# Tuning a nanobody against a Mor domain protein

The target is a Mor transcription activator domain-containing protein from Gallionellaceae.

Target sequence, possibly one domain of the protein: MNLTDDDLHLLPTSMQWLAKTIGLPAVLAMVKTHGGLAPVYVPVKVTPDHYLNRLIGIQAFTDLVAEYGGDTIEIAKCERAVKDLLYRQIRKEILDTTQEVLASRYGYTVRHIRNIVGDVVDDRQAGLF

Starting nanobody, numbered sequentially along the chain: EVQLVESGGGLVQPGGSLRLSCAASGGTSSIERMGWFRQAPGKEREFVAAINSGRGRIAYADSVKGRFTISADNSKNTAYLQMNSLKPEDTAVYYCAKLSNTVDDDWGQGTLVTVSS

Folding the sequences together gives this model.
Amino acid sequence: MNLTDDDLHLLPTSMQWLAKTIGLPAVLAMVKTHGGLAPVYVPVKVTPDHYLNRLIGIQAFTDLVAEYGGDTIEIAKCERAVKDLLYRQIRKEILDTTQEVLASRYGYTVRHIRNIVGDVVDDRQAGLF
Amino acid sequence: EVQLVESGGGLVQPGGSLRLSCAASGGTSSIERMGWFRQAPGKEREFVAAINSGRGRIAYADSVKGRFTISADNSKNTAYLQMNSLKPEDTAVYYCAKLSNTVDDDWGQGTLVTVSS
């Protein structure tokens, strides 16, 4: 699940610092929930019952508080980064399921799924030989 | 409204060093978070380094760790990027930015760094 620095360029610059602070997976979870919506208040201390603990996990929440505690932050929509990660997840899942299942799961046509995963399917077939 | 001015770019041989400065002016609050980004021809702008001087936090891109050092002088509202052991792939226009809590970007005009083998 670790994303690399190569993926940071998909984010606006303010979100790149956030990603270096809490990790890219945590940023994407926040984008999913808060992207393009009202700014997020970051509490001054970490508490186990806070929804941010459930959303991004205790380590990322701790790092978020350390950097932004007591502040309100805007979370960008990050449409390009979200799309790239969704496609990466689909490319991972095709290894254990079918294009038809993925089409249903993600709300795409089978043709669209095939376009996303065509090279992964080819590599899997080559590996069988 | 923050205005950012980069300086210190130039031509340097591989293995050489440069120090970039980013002076911030305008606005009514101290500059807490500053970052350096770079853009090589034909490539997207990429993160290099950033500092939160108020909270003592620093981050680097993997490609520059151990070679570049970011620092800040809050009394002068200036961030610095010390670049050592420069490589041809470090050639780019270097931009500084204020990393605010908002999605808006405040950029300088950039300073060119050329590392010629």
């Amino acid at each position: 699940m670790n994303l690399t620095d190569d993926d940071l360029h998909l984010l606006p610059t303010s979100m790149q610092w956030l990603a270096k602070t809490i990790g890219l997976p945590a940023v994407l979870a926040m984008v999913k929930t808060h992207g393009g919506l009202a700014p997020v208040y970051v509490p001054v201390k970490v508490t186990p019952d806070h929804y941010l603990n459930r959303l991004i996990g205790i380590q990322a929440f701790t790092d978020l508080v350390a950097e932004y505690g007591g502040d309100t932050i805007e979370i960008a929509k990050c449409e390009r980064a979200v799309k790239d990660l969704l496609y990466r997840q689909i490319r991972k899942e095709i290894l254990d399921t079918t294009q038809e299942v993925l089409a249903s799961r993600y709300g795409y046509t089978v043709r669209h799924i095939r376009n996303i995963v065509g090279d992964v399917v080819d590599d899997r077939q080559a590996g069988l030989f | 409204e923050v205005q950012l001015v980069e300086s210190g770019g130039g031509l340097v041989q591989p293995g050489g060093s440069l120090r970039l400065s980013c002076a911030a002016s305008g606005g009514t609050s101290s500059i807490e978070r500053m970052g350096w980004f770079r853009q090589a021809p034909g490539k997207e702008r990429e993160f290099v380094a950033a500092i939160n001087s108020g909270r003592g936090r620093i981050a680097y891109a993997d490609s520059v760790k151990g070679r570049f050092t970011i620092s800040a002088d809050n009394s002068k509202n200036t961030a610095y990027l010390q670049m050592n052991s420069l490589k041809p792939e470090d050639t780019a226009v270097y931009y500084c930015a204020k990393l605010s809590n908002t999605v808006d970007d405040d950029w300088g005009q950039g300073t060119l760094v050329t590392v010629s083998s």

Nothing here is measured: structures and effects on binding are all a model's predictions.

## Trial 1

Binder Arg33, in CDR1, lies against target Trp17 and Tyr68, forms salt bridges with Glu67 and Asp71, and hydrogen-bonds to the Glu67 backbone. What does glutamate in place of Arg33 do?

Prediction: The mutation is computed to be strongly unfavorable, and the starting design remains the running best. No reliable pose emerges, probably because a negative side chain now faces two target acids.

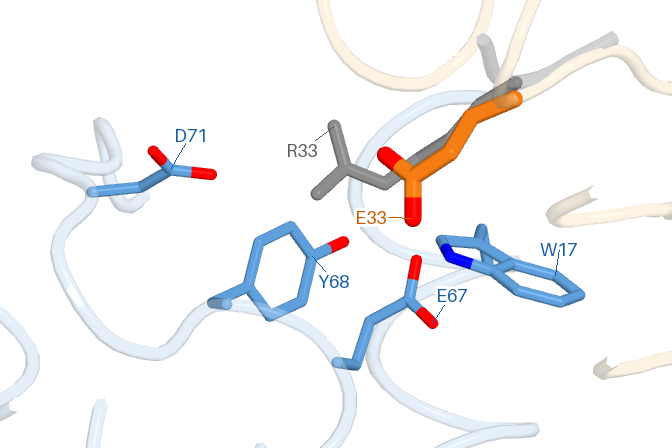
Glutamate in place of Arg33, overlaid on the earlier pose, with the old side chain gray, the new one orange, and target Trp17, Glu67, Tyr68 and Asp71 blue. In every panel, a dashed line is a polar contact in that particular model; the text counts only contacts that most of the models share.

## Trial 2

In CDR2, binder Arg57 touches target Trp17 and pairs with Glu67. How does glutamate in place of Arg57 fare?

Prediction: The predicted effect is strongly negative. The binder cannot be placed with confidence, and repulsion from target Glu67, where there was attraction, is a likely cause.

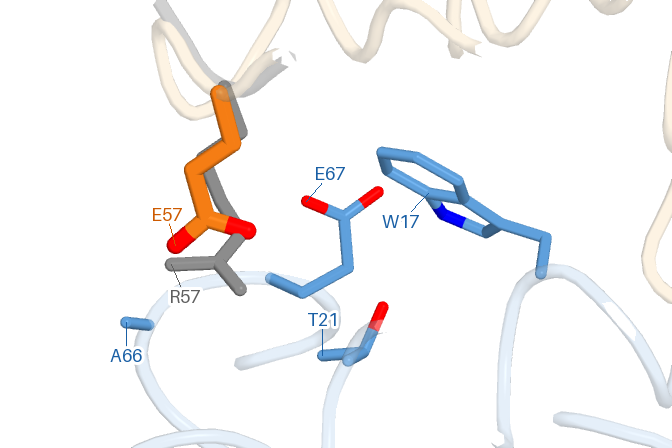
Glutamate in place of Arg57, overlaid on the earlier pose beside target Trp17, Thr21 and Glu67.

## Trial 3

Binder Val103, in CDR3, contacts target Glu74 and Ala76, and its backbone hydrogen-bonds to Glu74. What follows from glycine in place of Val103, plus lysine in place of Arg57, the neighbor of target Trp17 and Glu67?

Prediction: The pair is computed to be highly unfavorable. Lysine keeps the charge and glycine removes a side chain, but without a dependable structure the contacts do not explain the result.

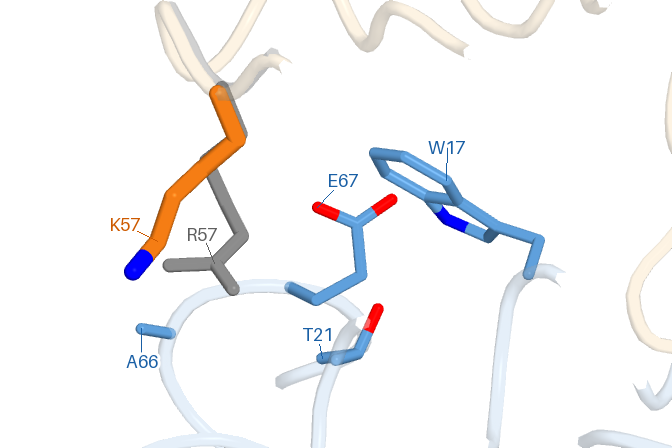
Lysine in place of Arg57, superimposed on the earlier pose near target Trp17, Thr21 and Glu67.

## Trial 4

Binder Asn52 in CDR2 hydrogen-bonds to target Glu67, as does binder Arg33, while Thr102 in CDR3 contacts target Ser14 and Glu74. What happens with asparagine in place of Arg33, arginine in place of Asn52 and isoleucine in place of Thr102?

Prediction: The predicted effect is sharply negative, and the binding mode is uncertain. An arginine at 52 may be unable to stand in for the one at 33, though no mutation is isolated here.

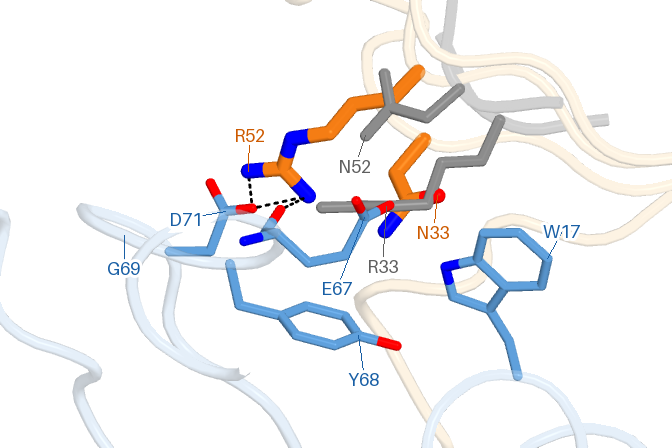
Arginine in place of Asn52 and asparagine in place of Arg33, with target Trp17, Glu67, Tyr68 and Asp71.

## Trial 5

Binder Asp105, in CDR3, hydrogen-bonds to target Thr13, while binder Arg33 bridges the target's acids and Val103 meets target Glu74 and Ala76. What comes of glutamine in place of Arg33, serine in place of Val103 and glutamate in place of Asp105?

Prediction: Together they are computed to be very unfavorable, yielding no trustworthy complex. Neutral glutamine cannot form arginine's salt bridges, which may account for part of the decline.

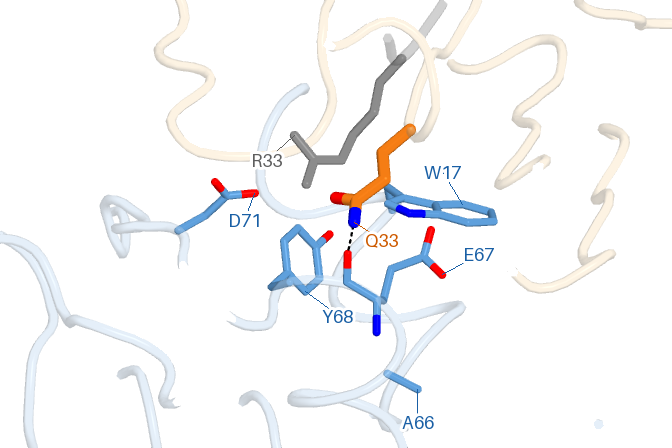
Glutamine in place of Arg33, with target Trp17, Glu67, Tyr68 and Asp71.

## Trial 6

Binder Asn52 and Arg57 both engage target Glu67, and binder Val103 rests against target Glu74 and Ala76. How does the design respond to threonine in place of Asn52, asparagine in place of Arg57 and threonine in place of Val103?

Prediction: The predicted effect is negative by a wide margin, with the pose unresolved. Changing two partners of target Glu67 at once may be costly, although the CDR3 mutation could also contribute.

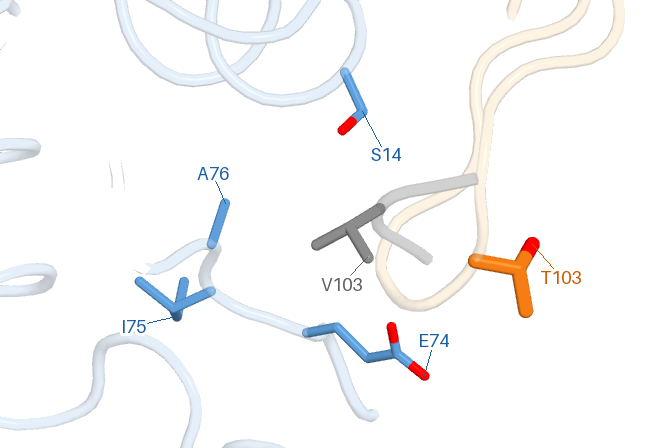
Threonine in place of Val103, laid over the earlier pose with target Ser14, Glu74, Ile75 and Ala76.

## Trial 7

Besides its salt bridges, binder Arg33 touches the rings of target Trp17 and Tyr68. What is the effect of tyrosine in place of Arg33?

Prediction: Tyrosine is computed to be strongly unfavorable. No convincing pose is found, suggesting that a rigid, neutral ring cannot replace a flexible cation here, despite the aromatic neighbors.

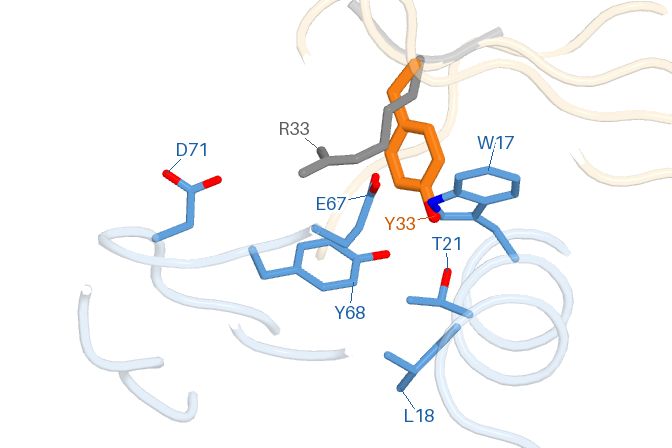
Tyrosine in place of Arg33, overlaid on the earlier pose among target Trp17, Glu67, Tyr68 and Asp71.

## Trial 8

Binder Asn101, in CDR3, hydrogen-bonds to the backbone of target Thr72, touches Ile73 and pairs backbone to backbone with Glu74. What results from arginine in place of Asn101, with aspartate in place of Asn52, a hydrogen-bond partner of target Glu67?

Prediction: The predicted effect is heavily negative, and the binder has no reliable placement. Aspartate may repel target Glu67, or arginine may crowd the target's strand; this trial cannot separate the two.

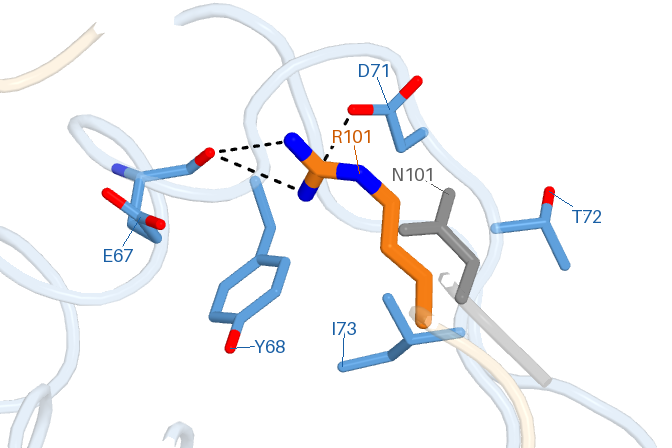
Arginine in place of Asn101, with target Tyr68, Asp71, Thr72 and Ile73.

## Trial 9

Binder Asp105 makes a hydrogen bond to Thr13, in a target helix. What does glutamate in place of Asp105 do on its own?

Prediction: The mutation is computed to be favorable and enters the running best. Glu105 hydrogen-bonds to the backbone of target Thr13 and nestles against that residue. Its extra methylene plausibly gives the same charge a better reach.

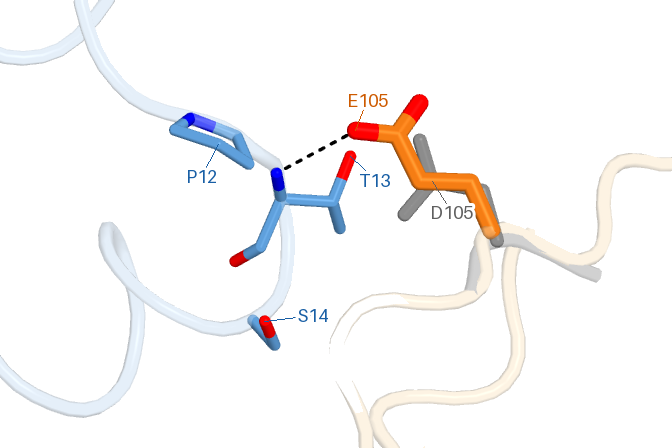
Glutamate in place of Asp105, with target Pro12, Thr13 and Ser14.

## Trial 10

In CDR3, binder Ser100 only grazes target Ser14, while binder Thr102 bonds to that serine through its backbone and touches target Glu74. What about proline in place of Ser100, serine in place of Thr102 and, beside target Glu67, glutamine in place of Asn52?

Prediction: The predicted effect is strongly negative, leaving no credible pose. Proline might distort the loop, or the longer glutamine might misalign a hydrogen bond, but neither is tested alone.

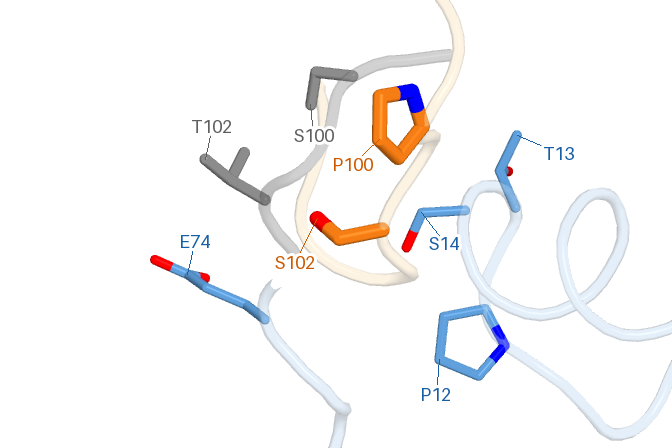
Serine in place of Thr102 and proline in place of Ser100, set on the earlier pose with target Thr13, Ser14 and Glu74.

## Trial 11

Binder Arg33 has both aromatic partners, target Trp17 and Tyr68, and acidic ones, Glu67 and Asp71. How does leucine in place of Arg33 compare?

Prediction: Leucine is computed to be unfavorable and is not kept. It touches target Glu67 and Tyr68 without polar bonds, and the pose shifts. Binder Arg45, Phe47 and Ser100 gain contacts with target Thr13, Trp17 and Tyr68, respectively, while binder Ala59 and Tyr60 lose target Lys20. Nonpolar packing apparently cannot make up for the salt bridges.

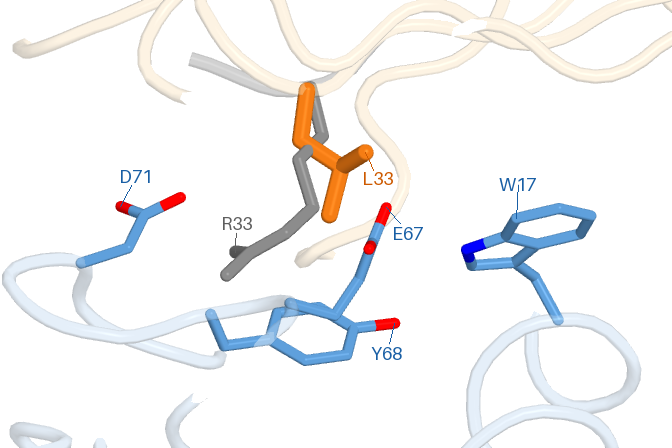
Leucine in place of Arg33, with the old binder overlaid on the new pose near target Trp17, Glu67, Tyr68 and Asp71.

## Trial 12

Binder Ala50 and Arg57, both in CDR2, lean on target Trp17. In the running best, Arg57 also hydrogen-bonds to target Thr21 and forms a salt bridge with Glu67. What do glycine in place of Ala50 and lysine in place of Arg57 bring?

Prediction: The predicted effect is positive, and both join Glu105 in the running best. Gly50 scarcely reaches target Trp17, and Lys57 touches target Trp17, Thr21 and Glu67 without arginine's polar bonds. Binder Phe47 gains contact with target Trp17, and binder Glu105 with target Pro12. Smaller side chains may let the two aromatic rings meet, though neither mutation earns separate credit.

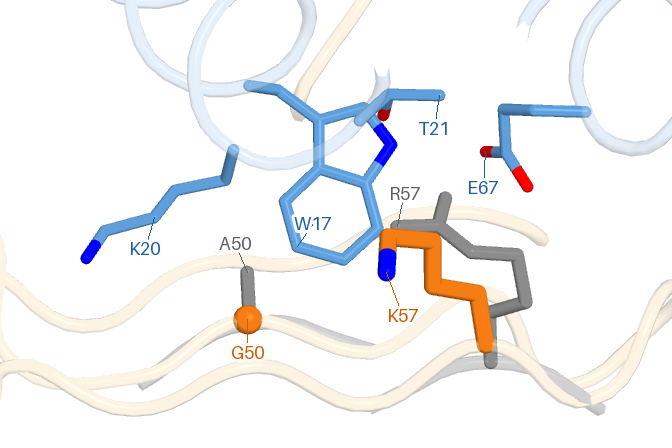
Lysine in place of Arg57 and glycine in place of Ala50, with target Trp17, Lys20, Thr21 and Glu67.

## Trial 13

Binder Ile58, in CDR2, merely brushes target Trp17, while binder Arg33 still pairs with target Glu67 and Asp71. What happens with glutamate in place of Arg33 and proline in place of Ile58?

Prediction: This combination is computed to be highly unfavorable, with no dependable pose. The charge reversal is probably enough, as in trial 1, so proline's own effect is unknown.

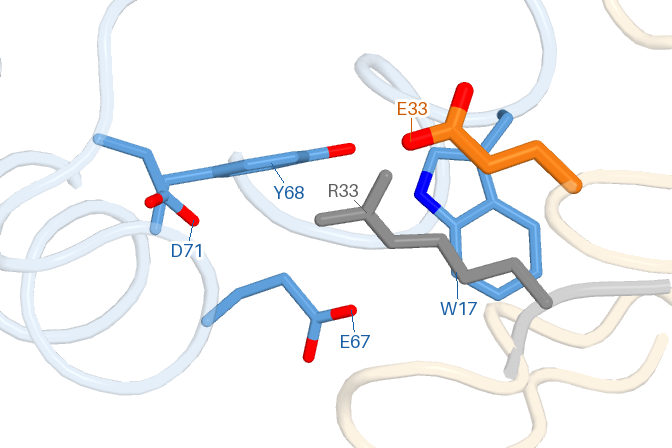
Glutamate in place of Arg33, with target Trp17, Glu67, Tyr68 and Asp71.

## Trial 14

Binder Val103 sits against target Glu74 and Ala76. What changes with phenylalanine in place of Val103?

Prediction: The predicted effect is about neutral, so the running best keeps valine. Phe103 retains those contacts and the backbone hydrogen bond, and adds target Ile75, while binder Phe47 gains target Leu8. However, binder Glu44 and Glu105 lose their packing with target His9 and Pro12, and binder Thr102 its bond to target Ser14. Gains and losses may cancel.

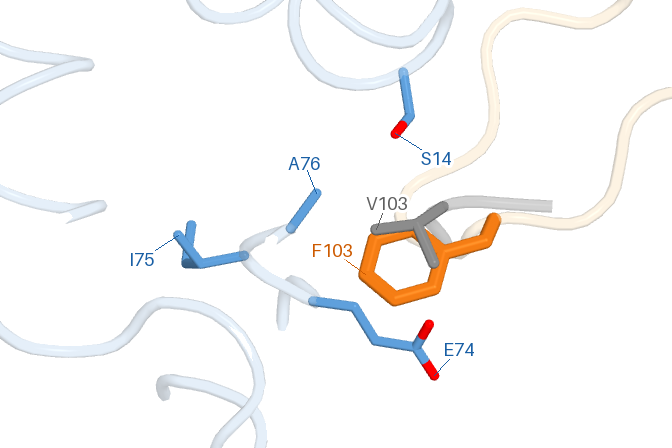
Phenylalanine in place of Val103, with target Ser14, Glu74, Ile75 and Ala76.

## Trial 15

Binder Arg55, in CDR2, hydrogen-bonds to the backbones of target Ala66, Glu67 and Gly69 and pairs with Asp71. Binder Gly50 lies near target Trp17, and binder Asn101 runs along target Thr72 to Glu74. What follows from phenylalanine in place of Gly50, phenylalanine in place of Arg55 and arginine in place of Asn101?

Prediction: The set is computed to be very unfavorable, and the complex cannot be modelled confidently. Losing Arg55's polar bonds is one plausible cause, and added bulk at 50 or 101 is another.

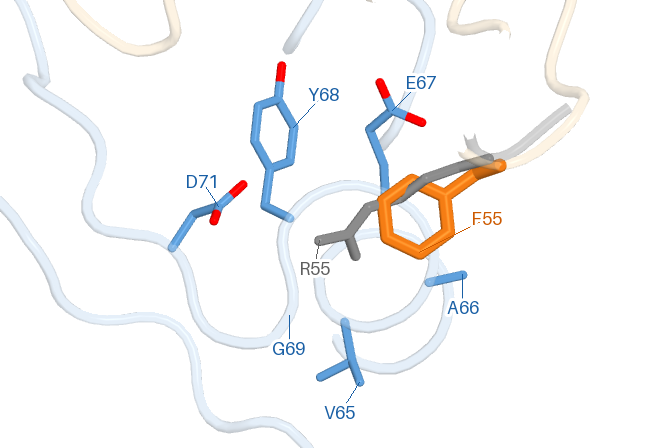
Phenylalanine in place of Arg55, overlaid on the earlier pose with target Ala66, Glu67, Gly69 and Asp71.

## Trial 16

Binder Ser100 skims target Ser14, binder Asn101 bonds to the backbones of target Thr72 and Glu74, and binder Val103 touches target Glu74 and Ala76. What is the result of tyrosine in place of Ser100, threonine in place of Asn101 and glycine in place of Val103?

Prediction: The predicted effect is positive, and all three are carried forward. Thr101 gives up the bond to target Thr72 but touches Tyr68 as well as Ile73. Thr101 and Gly103 keep the backbone bonds to target Glu74, while Tyr100 hardly meets the target. Binder Arg33, Arg55 and Lys57 lose contacts with target Trp17, Ala66 and Thr21, respectively. Threonine's methyl group may suit its nonpolar neighbors, but the contacts do not clearly explain the gain.

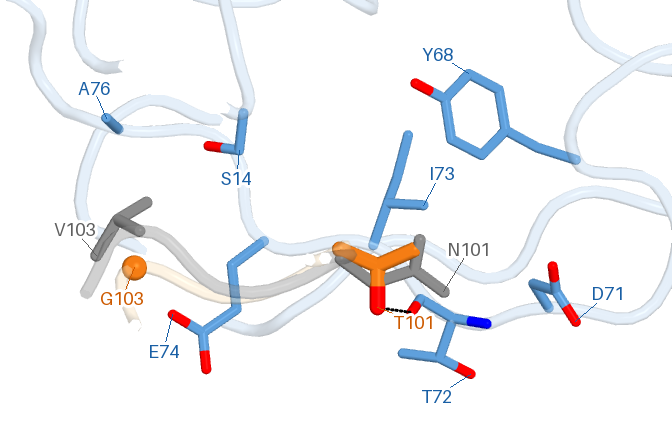
Threonine in place of Asn101 and glycine in place of Val103, with target Tyr68, Thr72, Ile73 and Glu74.

## What the predictions favor

The overall best is the design from trial 16, computed to be far more favorable than the start. It carries Gly50, Lys57, Tyr100, Thr101, Gly103 and Glu105.

Final sequence: EVQLVESGGGLVQPGGSLRLSCAASGGTSSIERMGWFRQAPGKEREFVAGINSGRGKIAYADSVKGRFTISADNSKNTAYLQMNSLKPEDTAVYYCAKLYTTGDEDWGQGTLVTVSS

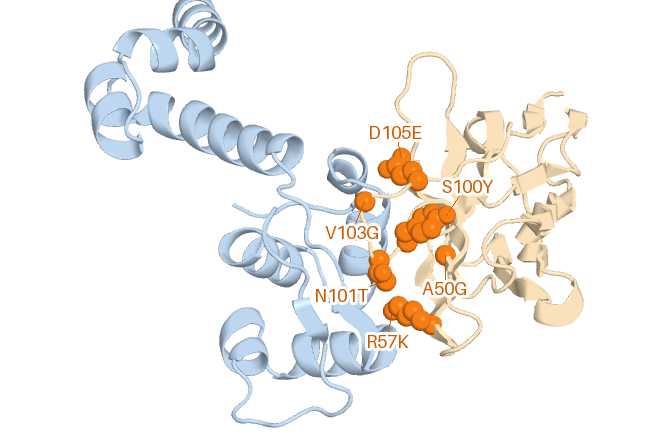
The whole final complex, with the target pale blue, the binder pale orange and side chains that differ from the start as orange spheres.

Above all, the predictions favor positive charge and hydrogen-bond donors facing target Glu67 and Asp71. Binder Arg33 has the clearest support, since glutamate, tyrosine and leucine each fare worse alone. Binder Asn52 and Arg55 share that network, though they are changed only in combinations. Position 57 accommodates arginine or, alongside Gly50, lysine.

Around target Trp17, the favored binder side chains are nonpolar: Phe47, Ala59 and Leu99, with a small residue at 50. Framework Phe37 and Trp107 cover target Thr13. Glutamate is favored over aspartate at 105, although its contact with target Thr13 is not evident in the final model.

Along target Glu74, binder CDR3 appears to rely on backbone hydrogen bonds, with a compact residue at 101 and some freedom at 103. Context matters: Lys57 and Gly103 are strongly unfavorable as a pair in the starting design, yet both belong to the best one.

The predictions argue against acids at binder positions 33 and 57 and against a neutral residue at 33. More tentatively, because the evidence comes from combined mutations, they disfavor replacing Asn52 or Arg55, bulk at 50 or 101, and proline at 58 or 100.